# Substitutions in a minibinder against bacterial ribose 5-phosphate isomerase B

The target is bacterial ribose 5-phosphate isomerase B.

Target sequence: MKAIIGSDHAGISGRKEAVRVFLERGWEVHEKGPEGDSEKADYPDIAHLIAQSVTSGESRFGVLVCGTGQGMAMTANRYRGARAAVITDSFTAEMSRAHNDANIACFGERVIGASAVADLLGTFLDTPFEEGRHLKRVDKIDKVTGEA

Starting binder sequence: MTALEQYEAALAAVEEAGYDDEALQDFEGDDGEYSEDDDNEDDQKMSEERVLRIFEHIVRRIIKAARNGSPAQQIKYRLKRLRFFYRLYQKKQQ

All structures and binding outcomes here are predictions, with no experimental measurements behind them.

## Mutant 1

The binder takes leucine in place of Met46, a loop residue that grazes target Glu130 and Gly132. The variant's predicted affinity increases over the starting design, and the substitution is kept. Leu46 rests against target Gly132, suggesting that a branched hydrophobic side chain fits the backbone exposed at this glycine.

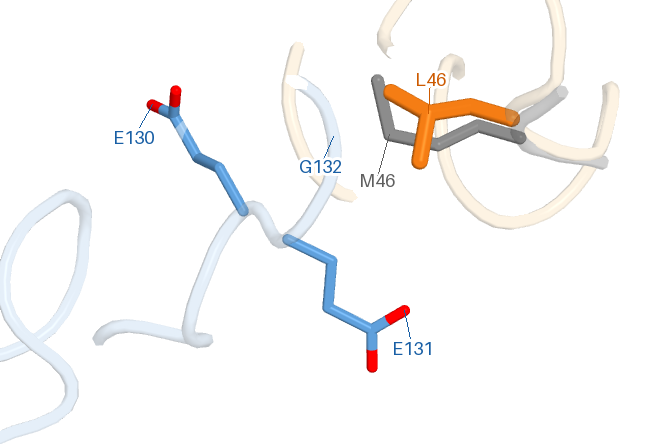
Leucine (orange) in place of Met46 (gray), with target Glu130, Glu131 and Gly132 (blue). Here and below, any dashes link polar atoms that lie close in one sampled model; the text follows the consensus of the predictions, so the two can differ.

## Mutant 2

Histidine stands in place of both Arg50, which bonds to the target's Phe129 backbone and pairs with its Glu131, and Gln74, which touches target Phe91. Probably, these substitutions leave the binder binding more tightly, and both are kept. His50 hydrogen-bonds to the backbone of target Phe129 and Glu130, while His74 lies against Phe91. Either backbone recognition or ring packing could be responsible.

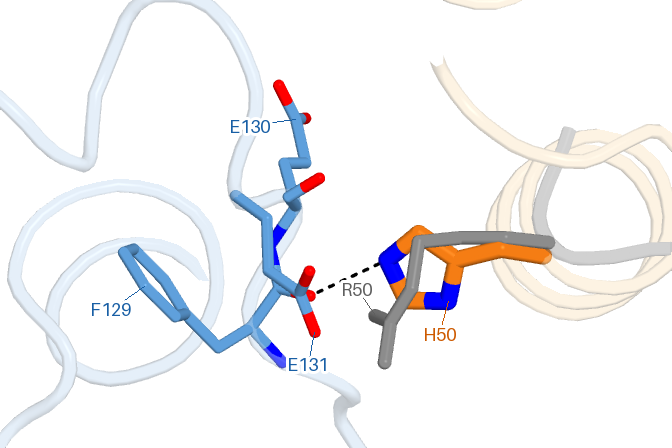
Histidine in place of Arg50, with target Phe129, Glu130 and Glu131.

## Mutant 3

Arginine in place of the backbone-binding His50 accompanies glutamine in place of Arg61, which touches target Glu94 and Thr123. Evaluated against the best design so far, the pair is predicted to be neutral and is set aside. Arg50 regains its salt bridge to target Glu131 but lacks the Glu130 backbone bond, and Gln61 touches only target Glu94. Gains and losses may cancel.

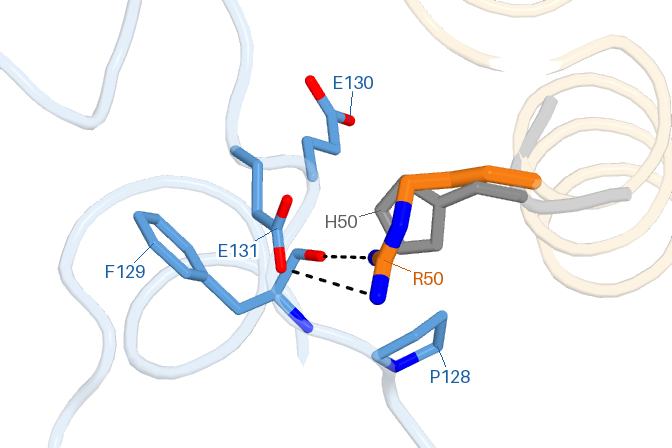
Arginine in place of His50, with target Pro128 through Glu131.

## Mutant 4

Asparagine in place of Arg61 shortens the side chain lying against target Glu94 and Thr123. This substitution has a neutral influence on modelled binding and is not kept. Asn61 retains only the Glu94 contact, while binder Arg78 gains hydrogen bonds to target Ser90, perhaps in compensation.

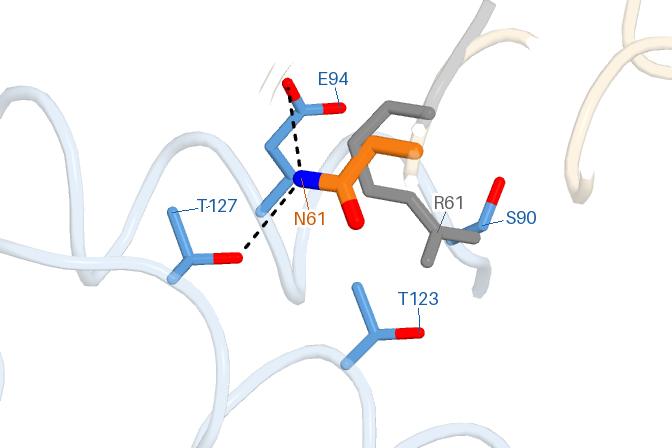
Asparagine in place of Arg61, with target Ser90, Glu94, Thr123 and Thr127.

## Mutant 5

Leucine in place of His50, which bonds to the target backbone, joins asparagine in place of Arg61, which touches target Glu94 and Thr123. Computed affinity matches the best design so far, which stands. Leu50 leans on target Glu131, and Asn61 hydrogen-bonds to target Glu94. The backbone bonds of His50 appear replaceable in this setting.

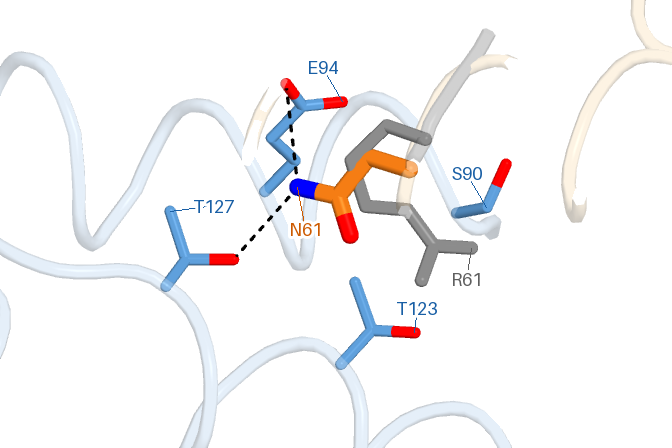
Asparagine in place of Arg61, with target Ser90, Glu94, Thr123 and Thr127.

## Mutant 6

This mutant has proline in place of Glu33, which pairs with target Arg133 and Arg137, and alanine in place of His57, which contacts target Asp126, Thr127 and Pro128. Its predicted affinity is maintained, and neither substitution is adopted. Pro33 loses the salt bridges and Ala57 touches only Pro128. New bonds from binder Arg78 to target Ser90 may offset these losses.

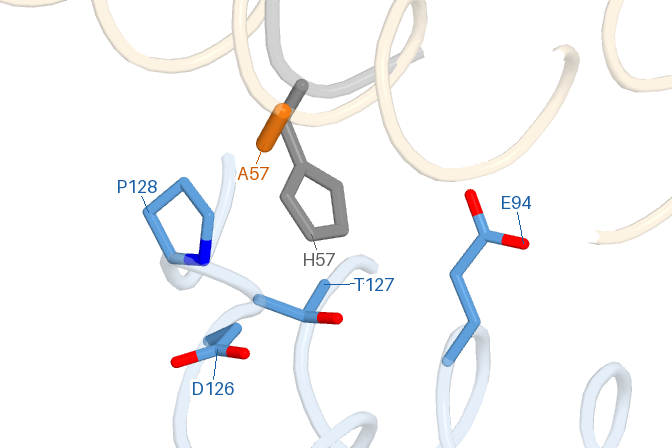
Alanine in place of His57, with target Glu94, Asp126, Thr127 and Pro128.

## Mutant 7

Arginine in place of Leu46, which rests on target Glu131 and Gly132, comes with methionine in place of Arg53, which touches target Pro128. The pair is expected to leave the binder binding less tightly and is dropped. Met53 preserves the proline contact, but Arg46 bonds to the target's Glu130 backbone while binder His50 loses its backbone bonds. Disruption around position 46 is plausible, though not isolated.

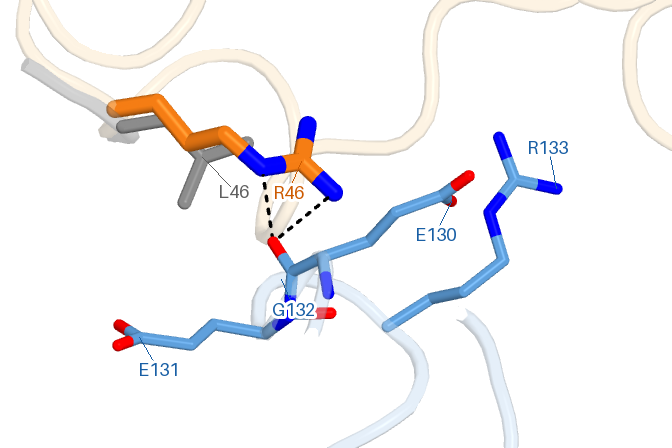
Arginine in place of Leu46, with target Glu130 through Arg133.

## Mutant 8

The binder takes valine in place of His57, which hydrogen-bonds to the target's Thr127 and Asp126 backbone. The computed effect on binding is neutral, and valine is not kept. Val57 touches only target Pro128, while binder Arg61 now bonds to Thr127, possibly taking over part of the histidine's role.

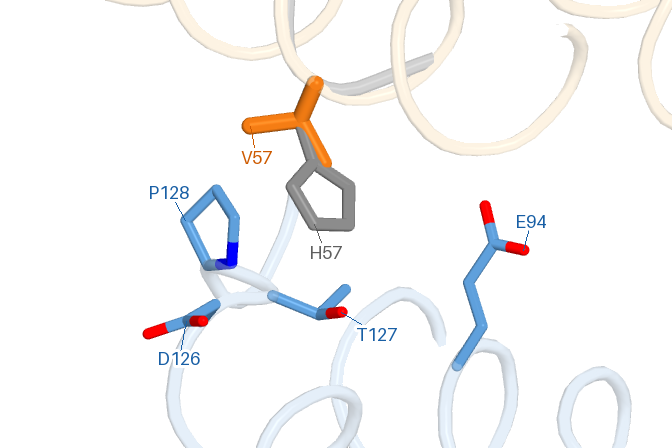
Valine in place of His57, with target Glu94, Asp126, Thr127 and Pro128.

## Mutant 9

Aspartate in place of Glu33, the partner of target Arg133 and Arg137, accompanies tyrosine in place of Phe85, which lies against target Glu130. Together they have a neutral influence on predicted binding and are set aside. Asp33 keeps both salt bridges, suggesting that either acid serves. Tyr85 adds a hydrogen bond to Glu130 without evident benefit.

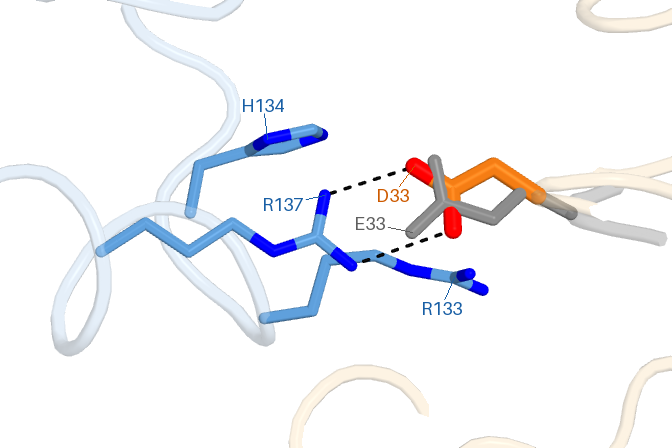
Aspartate in place of Glu33, with target Arg133, His134 and Arg137.

## Mutant 10

Lysine stands in place of both Asp43, which holds target Arg133 by a salt bridge and a backbone hydrogen bond, and the backbone-binding His50. Predicted affinity falls far below the best design so far, and both are dropped. Lys43 pairs with target Glu130 and Lys50 with target Glu131, while binder Glu33 loses its bridge to Arg133. Reversing a charge beside that arginine probably unsettles the acidic cluster around it, although Lys50 may contribute.

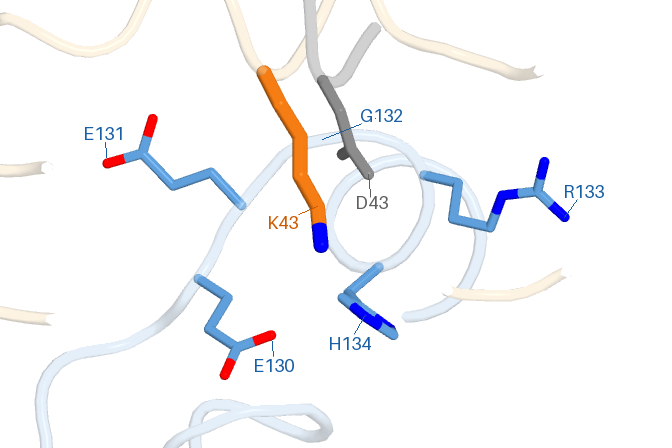
Lysine in place of Asp43, with target Glu130 through His134.

## Mutant 11

Isoleucine in place of Leu46 shifts the branch point of a side chain touching target Glu131 and Gly132. The variant's modelled affinity is maintained, and leucine stays. Ile46 still meets Gly132, consistent with either branched hydrophobic residue fitting here.

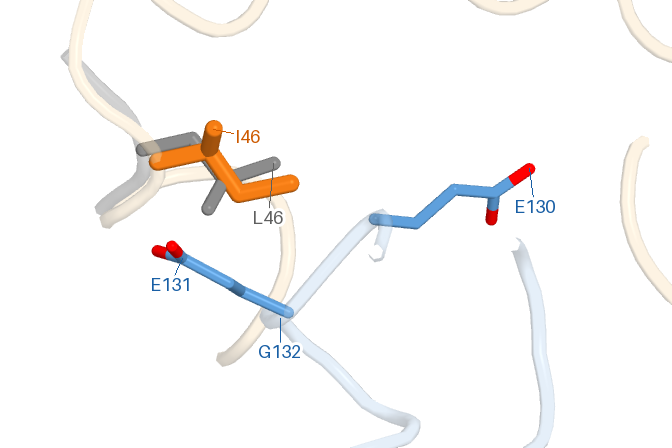
Isoleucine in place of Leu46, with target Glu130, Glu131 and Gly132.

## Mutant 12

Serine in place of Asp43, a partner of target Arg133, joins arginine in place of His50, which bonds to the target backbone. The prediction is that they leave the binder binding far less tightly, and neither is kept. Ser43 merely brushes target Gly132, Arg50 pairs with target Glu131, and binder Glu33 again loses its bridge to Arg133. Because mutant 3 tolerates Arg50, removal of Asp43 is the likelier cause.

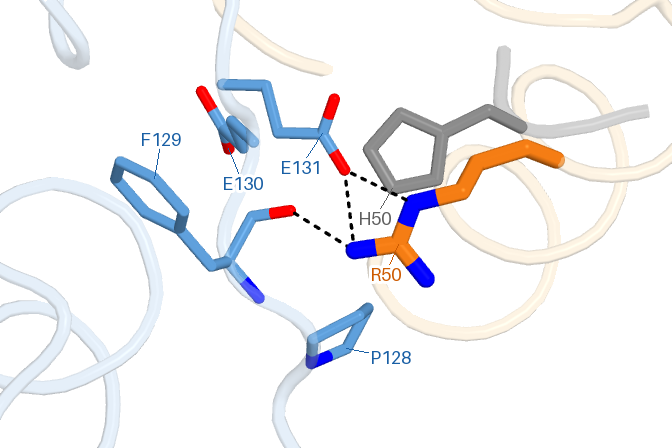
Arginine in place of His50, with target Pro128 through Glu131.

## Mutant 13

This mutant carries glutamate in place of Asp42 and threonine in place of Arg78, replacing the salt-bridge partners of target Lys136 and Glu94, respectively. The predicted effect on binding is neutral, and the pair is set aside. Glu42 lies against target Gly132 and Arg133, while Thr78 scarcely reaches target Phe91. Both bridges disappear, but binder Arg61 forms one with Glu94 and may compensate.

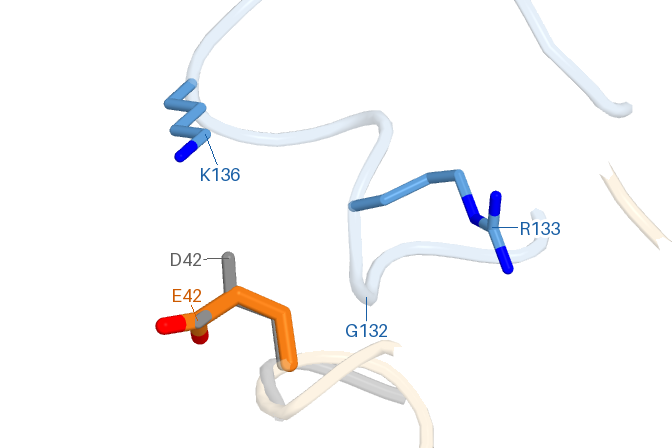
Glutamate in place of Asp42, with target Gly132, Arg133 and Lys136.

## Mutant 14

The binder takes tryptophan in place of Arg81, which bridges target Glu94 and Glu130 and touches target Met95. This substitution strongly disfavors predicted binding and is dropped. Trp81 lies against target His99 and Arg133, while binder Glu33 loses its salt bridges and binder Tyr34 its bond to His99. The bulky, neutral ring cannot balance the glutamates' charge and probably disturbs the binder's loop.

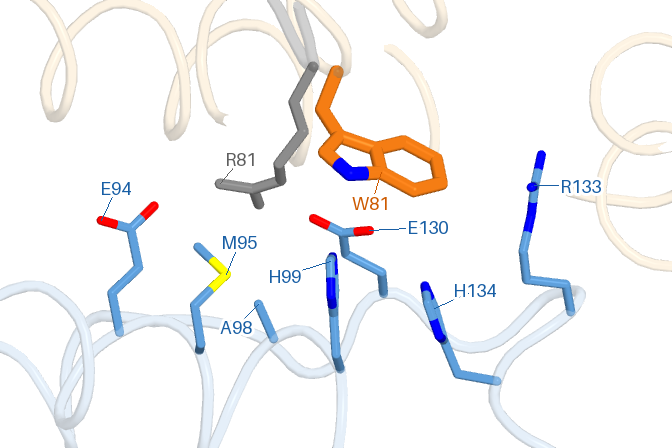
Tryptophan in place of Arg81, with target residues including Glu94, Met95, His99, Glu130 and Arg133.

## Mutant 15

Alanine in place of His57, which contacts target Asp126 through Pro128, accompanies asparagine in place of Arg61, which touches target Glu94 and Thr123. Computed affinity rises relative to the best design so far, and both are kept. Ala57 touches Pro128, and Asn61 hydrogen-bonds to target Glu94 and Thr127. Binder Arg60 gains a bond to the Asp126 backbone, and binder Lys64 one to Thr123.

Neither substitution brings a predicted gain in mutants 4 to 6, so they appear to cooperate. Removing the histidine may free its hydrogen-bond partners for Asn61 and Arg60.

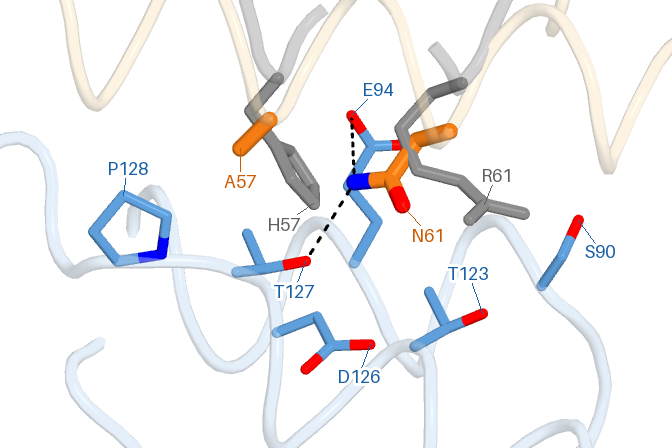
Alanine in place of His57 and asparagine in place of Arg61, with target Ser90, Glu94, Thr123 and Asp126 through Pro128.

## Mutant 16

Arginine in place of Tyr34, which hydrogen-bonds to target His99, Glu130 and His134, comes with lysine in place of Leu46, which rests on target Gly132. The variant's predicted affinity decreases sharply, and both are dropped. Arg34 loses the tyrosine's bonds and sits near the like-charged target Arg133, while Lys46 trades packing for a bond to the Glu130 backbone. Repulsion and lost contacts may both contribute.

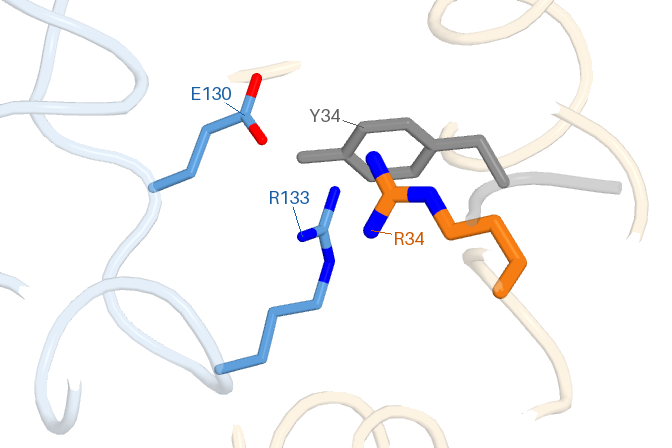
Arginine in place of Tyr34, with the old binder overlaid on the new pose beside target Glu130 and Arg133.

## Mutant 17

Serine in place of Ala57, which touches target Pro128, joins histidine in place of Asn61, which bonds to target Glu94 and Thr127. The binder is expected to bind just as tightly, and neither is adopted. Ser57 keeps the proline contact and His61 the Thr127 bond, apparently preserving the arrangement of a small residue beside a hydrogen-bonding one.

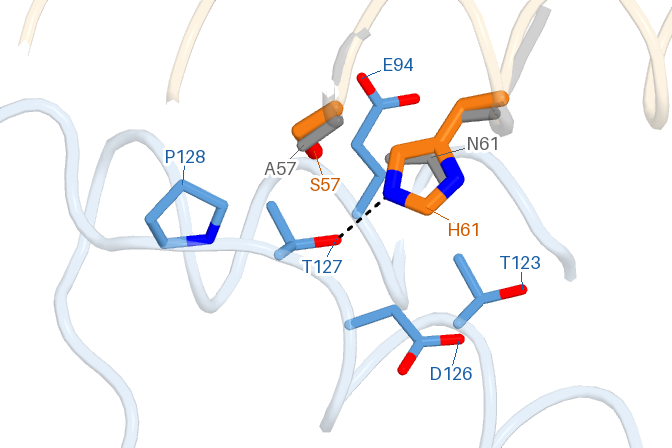
Serine in place of Ala57 and histidine in place of Asn61, with target Glu94, Thr123 and Asp126 through Pro128.

## Mutant 18

The binder takes tryptophan in place of Arg53, which only grazes target Pro128. The computed effect on binding is neutral, and arginine stays. Trp53 settles against the proline, but this added contact seems to contribute little.

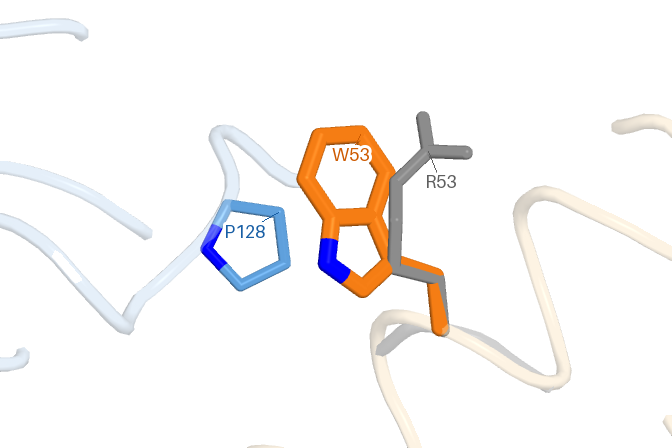
Tryptophan in place of Arg53, with target Pro128.

## The resulting design and the target's preferences

The best design overall is mutant 15, which carries Leu46, His50, Ala57, Asn61 and His74. It is predicted to bind far better than the starting design, and its interface is modelled with confidence.

Final binder sequence: MTALEQYEAALAAVEEAGYDDEALQDFEGDDGEYSEDDDNEDDQKLSEEHVLRIFEAIVRNIIKAARNGSPAQHIKYRLKRLRFFYRLYQKKQQ

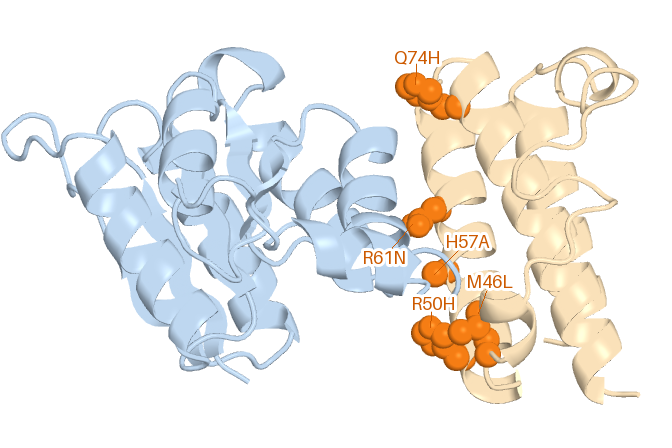
The final complex, with the target pale blue, the binder pale orange and side chains that differ from the start as orange spheres.

The predictions favor a binder that complements two charged patches. Acidic residues, especially Asp43, surround target Arg133, while binder Arg81 spans target Glu94 and Glu130. Binder Tyr34 adds hydrogen bonds to target His99, Glu130 and His134.

Around this core, they favor leucine or isoleucine at binder position 46 against target Gly132, and a small residue at 57 combined with asparagine or histidine at 61 to reach target Thr127. Histidines at binder positions 50 and 74 are favored as a pair, with their separate contributions unresolved. Positions 33, 42, 53, 78 and 85 appear more tolerant.

The predictions argue against a bulky aromatic residue at 81. From paired substitutions, they also argue against removing the acid at 43 or placing a positive charge at 34 or 46.